A tryptophan on one of the target's strands, together with nearby tyrosines and phenylalanines, gives this site its aromatic character. The target is a DUF6318 family protein from Janibacter, possibly a single domain of it, and the binder is an 84-residue minibinder. All structures and binding effects described here are computed, and none has been measured.

Target sequence: MPSDLPEAAREETKEGAAAFGKYYFIQFGEATRTGDTSTIEMLDSADCPVCRDGVENINEDTQKGWTRSKNPYSVTDVQATKRPDEGFKVSMQVKVAAHKRLDSKGQSNGNIKATRYTLTEHVVWVGGKWQIPDWIAT

Starting binder: MTKEEAIRKAARTVLRWLQGGGPIAVDPMDRMALQGLLSEHLPDAPRVVRRMIEAARRLRDAGLSREQVVAALERAAREADRER

Computed backbone of the complex, before any changes:
Amino acid sequence: MPSDLPEAAREETKEGAAAFGKYYFIQFGEATRTGDTSTIEMLDSADCPVCRDGVENINEDTQKGWTRSKNPYSVTDVQATKRPDEGFKVSMQVKVAAHKRLDSKGQSNGNIKATRYTLTEHVVWVGGKWQIPDWIAT
Amino acid sequence: MTKEEAIRKAARTVLRWLQGGGPIAVDPMDRMALQGLLSEHLPDAPRVVRRMIEAARRLRDAGLSREQVVAALERAAREADRER
Repeated sequence: MPSDLPEAAREETKEGAAAFGKYYFIQFGEATRTGDTSTIEMLDSADCPVCRDGVENINEDTQKGWTRSKNPYSVTDVQATKRPDEGFKVSMQVKVAAHKRLDSKGQSNGNIKATRYTLTEHVVWVGGKWQIPDWIAT
Repeated sequence: MTKEEAIRKAARTVLRWLQGGGPIAVDPMDRMALQGLLSEHLPDAPRVVRRMIEAARRLRDAGLSREQVVAALERAAREADRER
């Protein structure tokens, strides 16, 4: 697990699920900013197709040396609910701030407009740590 | 919503991405959300979204009306959906 993982996320609790779910998506935003997907790949489940799609979408820019001017994501209203089958459902409101795409020389080559989504994640506790087998933005 | 409504909404969304006047810059979250919308109606939404974005890039300099662009993007989505 990453060294900066919140302490709450190291426990198998409702609060831990919420903390992990939030942490995962903030790290998705850092991967978007820098092109380094190693942290989110460490956090996801081996069998998470949406996670692979997310990494692939980030890598399309990374292959060109393109990054973002900031981590565009901010998160509010994080709520975790125990699922009847396994783990937790974690929901949150995600704002994508207006920001810029930067080329390999650090110069702007595109503007991204502000938007917002509801994020819903499935998180599970396996082998003493959280994993994320699925998530949906709506 | 119906499959046709979802495809139309997706096409309008991609059209909005074209309207910046610069390179099409699409946030990964925007793509994931569009993929999520379509996944309730299509078995391979990531490929469909990729094809729609590719079509939008070809259409940028084509001088088409808004209605023509939406129709072309809907067509791209339907064509991608039929492939296996």

At the start, the binder meets the target mainly through a loop and the second helix that follows it. In the loop, binder D27 pairs with target R68 and hydrogen-bonds to Y73. On the helix, binder M29 and M32 rest against the target's aromatic residues, with M32 reaching W135. Mutations always refer to the binder.

Trial 1 introduces P23→F and A33→S, and predicted binding is reduced. Binder P23 lay against target N109, and A33 against Y117. The variant cannot be placed reliably, so lost loop rigidity and added polarity beside an aromatic ring are only possible explanations. The starting design remains the running best.

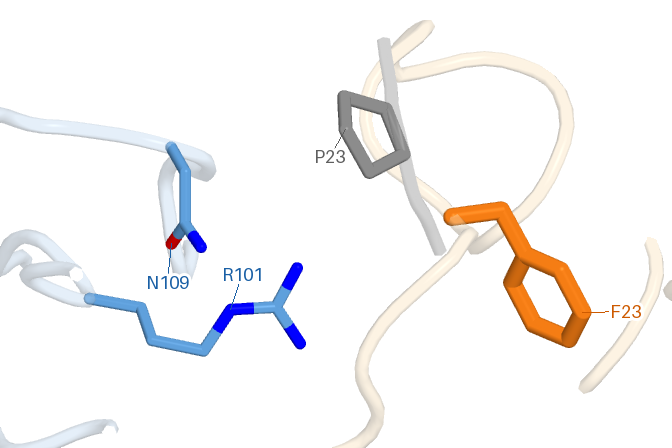
P23→F near target R101 and N109, overlaid on the earlier pose, with the old side chain gray, the new one orange and target residues blue. In every panel, a dashed line is a polar contact in that particular model; the text goes by what most predictions agree on, which may be fewer bonds.

Trial 2 combines I24→P, M29→V and A33→R, which together are expected to enhance affinity. Binder P24 gains a backbone hydrogen bond to target R101, as does P23, perhaps because proline stiffens the loop. V29 keeps target F25 and Y117 while trading Y73, V96 and A137 for F28 and W135, and R33 lies against A137. Although D27 loses its salt bridge, this becomes the running best.

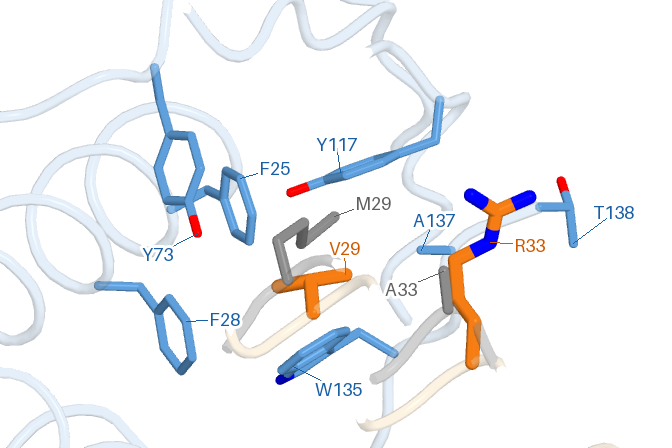
M29→V and A33→R among target F25, F28, Y117, W135 and A137.

In trial 3, Q19→D, P28→F and V29→M sharply reduce predicted binding. Binder F28 spreads across target F28, D53, G54, N57 and W135, but D19 only grazes K113, and M29 exchanges target F28 for Y73. The hydrogen bond from binder D27 to target Y117 disappears. Two larger helix residues may crowd each other, though no mutation is isolated.

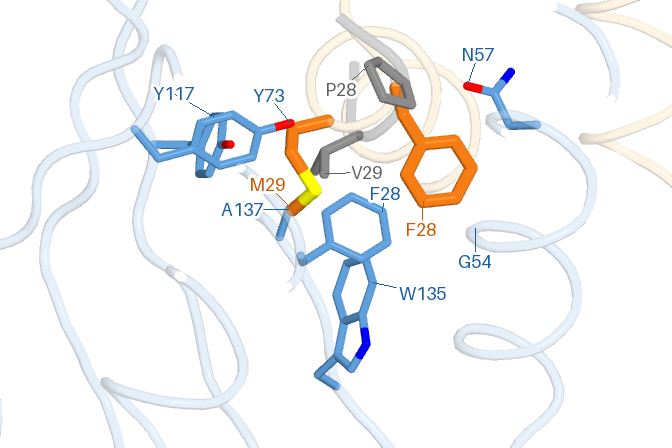
V29→M and P28→F beside target F28, N57, Y73 and W135.

Trial 4 makes P28→L, Q35→H and R50→G, and is expected to reduce affinity greatly. No dependable binding mode emerges. Binder P28 had touched target F28 and T32, whereas Q35 hardly reached N57. Glycine removes R50's salt bridge to target E60 and may also weaken the third helix.

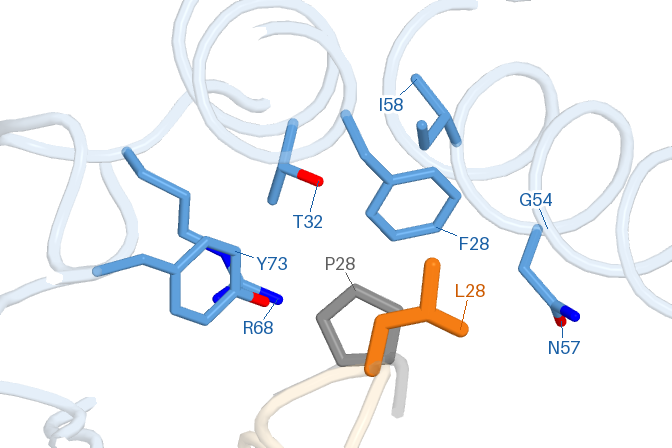
P28→L near target F28, T32, N57 and I58.

With A25→G, V29→Q and D30→F in trial 5, predicted binding falls steeply. The binder's placement is uncertain. Glycine removes the methyl group that met target G110 and I112, and glutamine brings a polar amide into V29's aromatic surroundings. Either could be costly, as could a bulky ring where D30 only brushed the target.

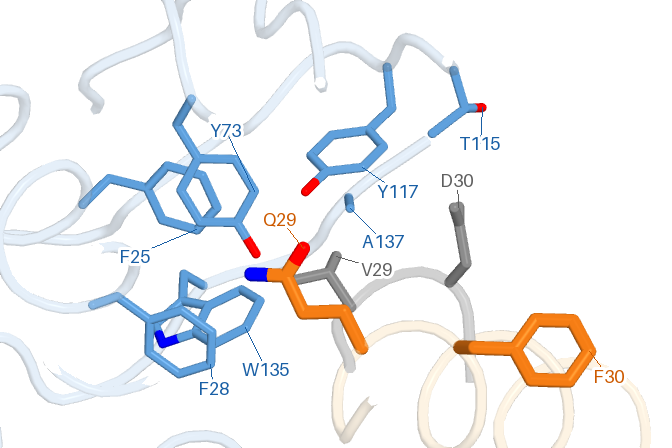
V29→Q and D30→F overlaid on the earlier pose, near target F25, T115, Y117 and W135.

Trial 6 tests D27→Y, R33→I and Q35→S, and a large reduction in affinity is expected. The new contacts cannot be assigned with confidence. Binder D27 had hydrogen-bonded to target Y73 and Y117, a job that a much larger tyrosine is unlikely to do in the same space.

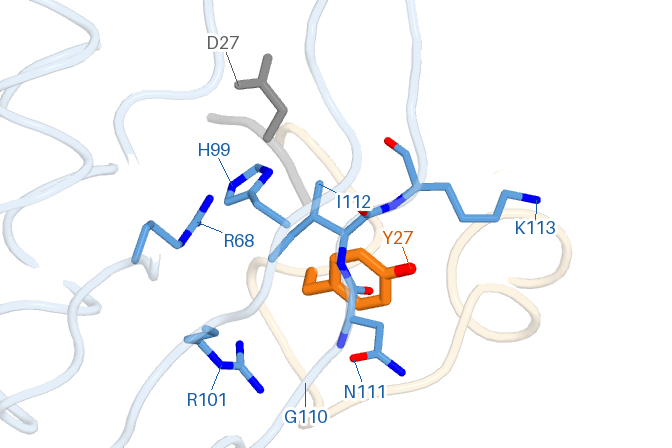
D27→Y overlaid on the earlier pose, near target R68, R101 and I112.

For trial 7, the mutations are D27→V, R31→K and R33→T, and predicted binding is much reduced. Binder V27 still touches target Y73 and V96, but its side chain cannot hydrogen-bond. K31 preserves the salt bridge to target E60, T33 meets Y117 instead of A137, and V29 slips off F28 and W135. Loss of the aspartate's hydrogen bonds is a plausible contributor.

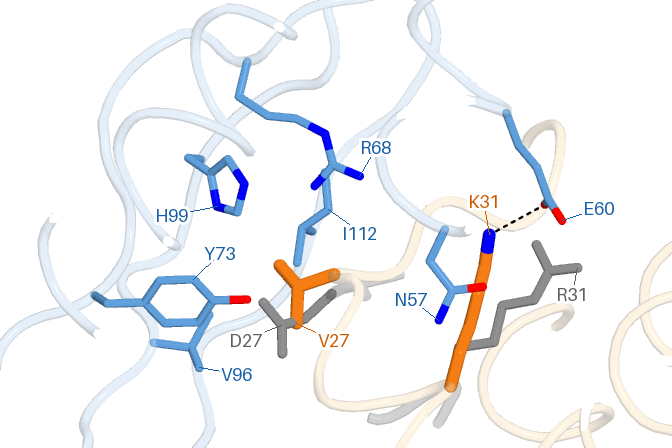
D27→V and R31→K with target N57, E60, Y73 and V96.

Trial 8 brings G20→N, A25→E and R33→M, which are expected to reduce affinity substantially. The model finds no convincing arrangement. Binder G20 was peripheral, but glutamate puts length and charge where A25 fitted against target G110 and I112, and methionine removes R33's charge.

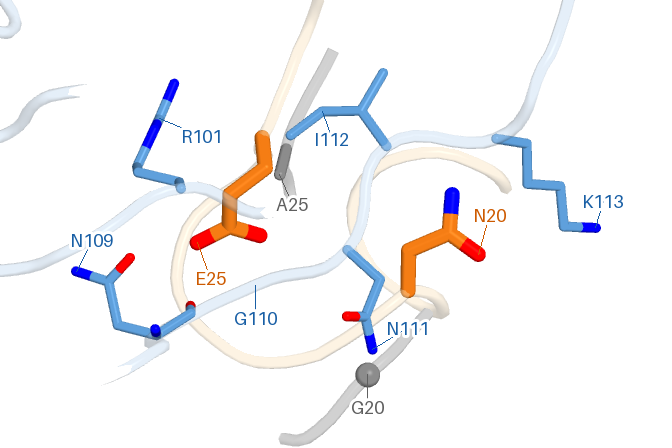
A25→E and G20→N near target G110, N111 and I112.

In trial 9, G22→L, P24→G and Q35→M lower predicted binding considerably. The complex is too uncertain to read. Binder G22 and Q35 made little contact, while P24 bonded to target R101 through its backbone. Removing one glycine and swapping a proline for another may disturb the loop's shape.

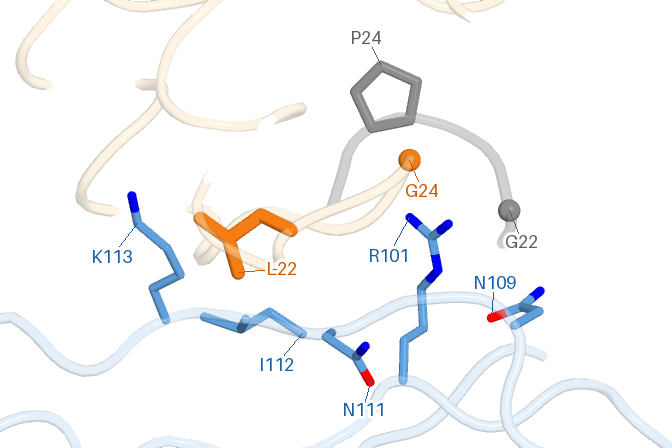
G22→L and P24→G overlaid on the earlier pose, near target R101 and N109.

Trial 10 pairs A25→V with V29→L, and predicted binding is strongly reduced. No reliable structure results. Both mutations keep hydrophobic character while adding bulk, so space may be limited against target G110 and I112, or among the aromatics around binder V29.

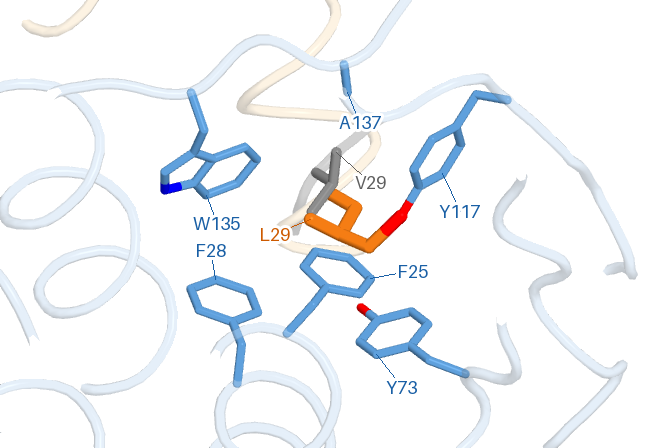
V29→L among target F25, F28, Y117 and W135.

Trial 11 applies G20→E, P28→F and M32→I, and predicted binding is improved. Binder F28 gives up target T32 but keeps F28 and adds D53, G54, N57 and W135. The shorter I32 retains target V50 and W135 while vacating D53 and G54, and E20 makes no lasting contact. Phenylalanine made the same contacts in trial 3, so its neighbors probably matter: I32 and V29 may leave room for the ring. All three mutations enter the running best.

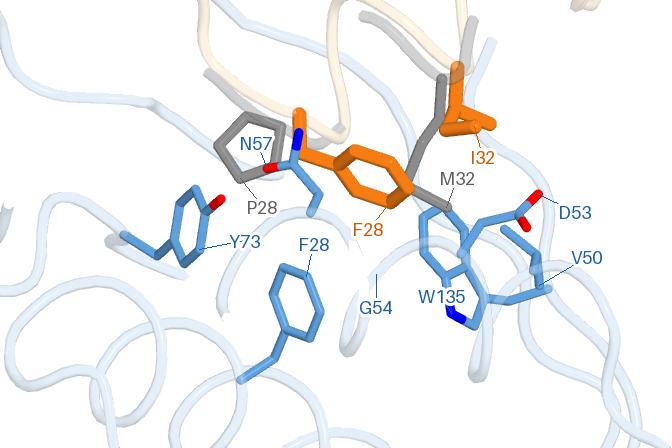
P28→F and M32→I against target F28, V50, D53, G54 and W135.

Trial 12, with D27→L and V29→L, is expected to reduce affinity. Binder L27 touches target V96 and I112 but forfeits the hydrogen bonds to Y73 and Y117. L29 adds target Y73 and A137, while the loop loses bonds to R101 and N111. Extra hydrophobic contact apparently does not make up for these polar links.

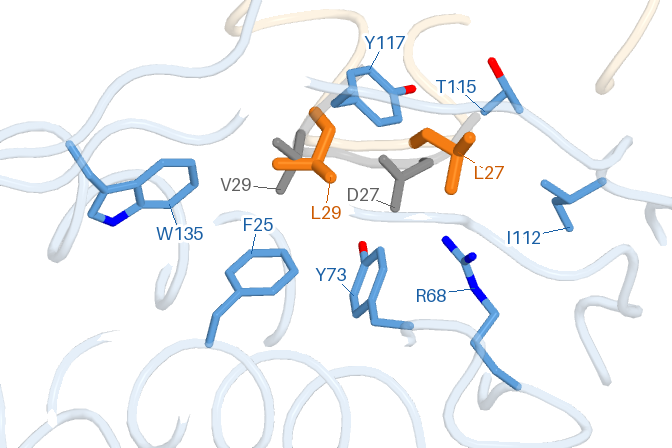
V29→L and D27→L near target F25, Y73, I112 and Y117.

After A25→N and V29→E in trial 13, predicted binding drops markedly. The binder adopts a different orientation. Its N25 leaves target G110 and I112 and merely skims W66, while E29 hydrogen-bonds to Y73 but abandons F25 and W135. Polar groups seem poorly suited to one or both positions.

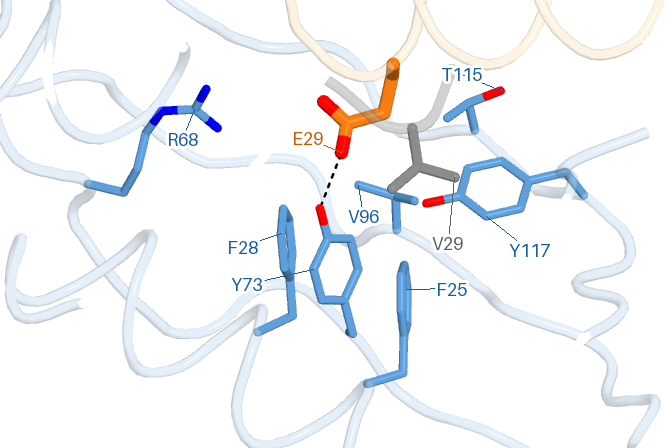
V29→E with target F25, Y73, V96 and Y117.

Trial 14 substitutes R16→V and Q19→L, and predicted binding is reduced. Binder V16 settles against target K113, but L19 loses glutamine's contact with G110 and its hydrogen bond to the N111 backbone. Binder G21 picks up a bond to N111, yet both prolines release target R101, suggesting that the loop has shifted unfavorably.

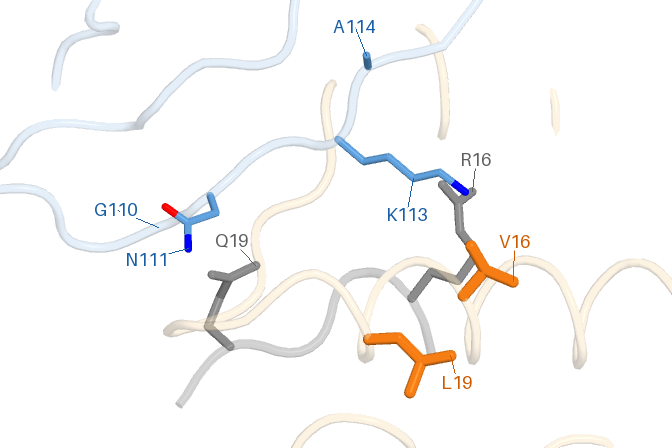
R16→V and Q19→L beside target G110, N111 and K113.

In trial 15, A25→V, F28→I and R33→K are expected to reduce affinity by a wide margin. Binder I28 turns toward target T32 and I58, leaving D53, G54 and W135. V25 adds target R101, K33 loses Y117, and Q19 detaches from G110 and N111. Isoleucine probably cannot cover the surface that the flat ring did, though the other mutations may contribute.

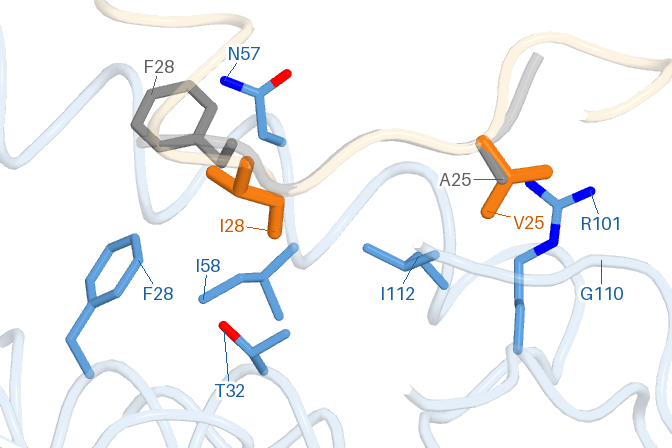
F28→I and A25→V near target F28, T32, I58, G110 and I112.

Trial 16 makes R16→D and L37→F, which are expected to enhance affinity. Binder D16 only brushes target K113, position 37 has no persistent contact before or after, and D27 now also rests against target Y117. These contacts explain little, although an acidic residue may suit the nearby lysine better than arginine did. Both mutations are kept.

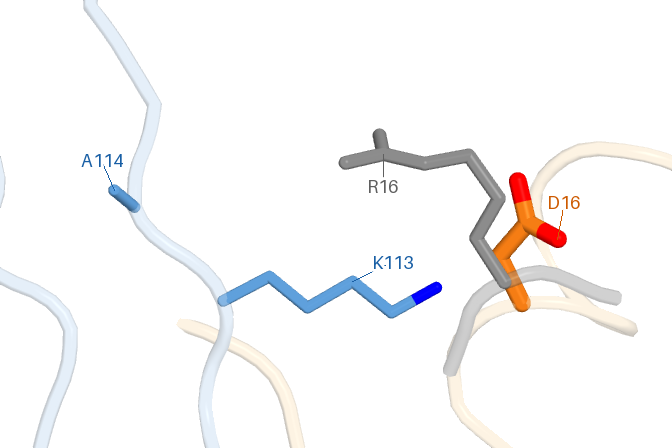
R16→D near target K113 and A114.

The design from trial 16 is the best overall, with a confidently modelled interface and predicted binding greatly improved over the start. It carries R16→D, G20→E, I24→P, P28→F, M29→V, M32→I, A33→R and L37→F.

Final binder: MTKEEAIRKAARTVLDWLQEGGPPAVDFVDRIRLQGFLSEHLPDAPRVVRRMIEAARRLRDAGLSREQVVAALERAAREADRER

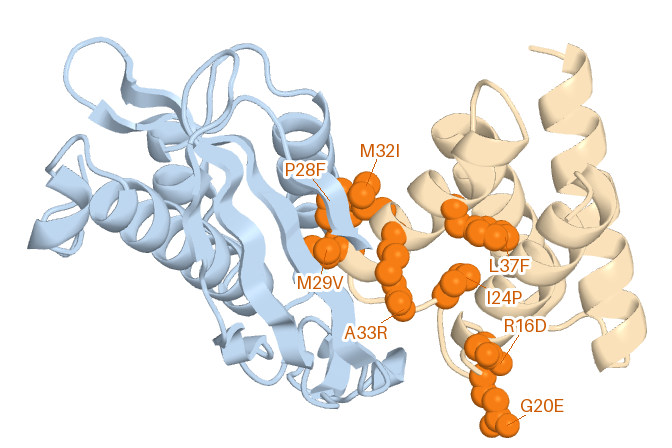
The final complex, with the target pale blue, the binder pale orange and side chains that differ from the start as orange spheres.

For this target, the predictions favor a hydrophobic helix face beside a loop held by hydrogen bonds, though grouped mutations leave each residue's share uncertain. On the binder's helix, they favor an aromatic ring at 28, spanning target F28, G54 and W135, and compact branched residues at 29 and 32, against target F25, Y117, V50 and W135. Arginine at 33 extends the contact to target A137 and T138.

In the binder's loop, they favor aspartate at 27 for target Y73 and Y117, alanine at 25 against target G110 and I112, prolines at 23 and 24 presenting backbone to target R101, and glutamine at 19 for target N111. They argue against removing the carboxylate at 27, changing the size of residue 25, putting longer or polar side chains at 29, and giving up the loop's prolines.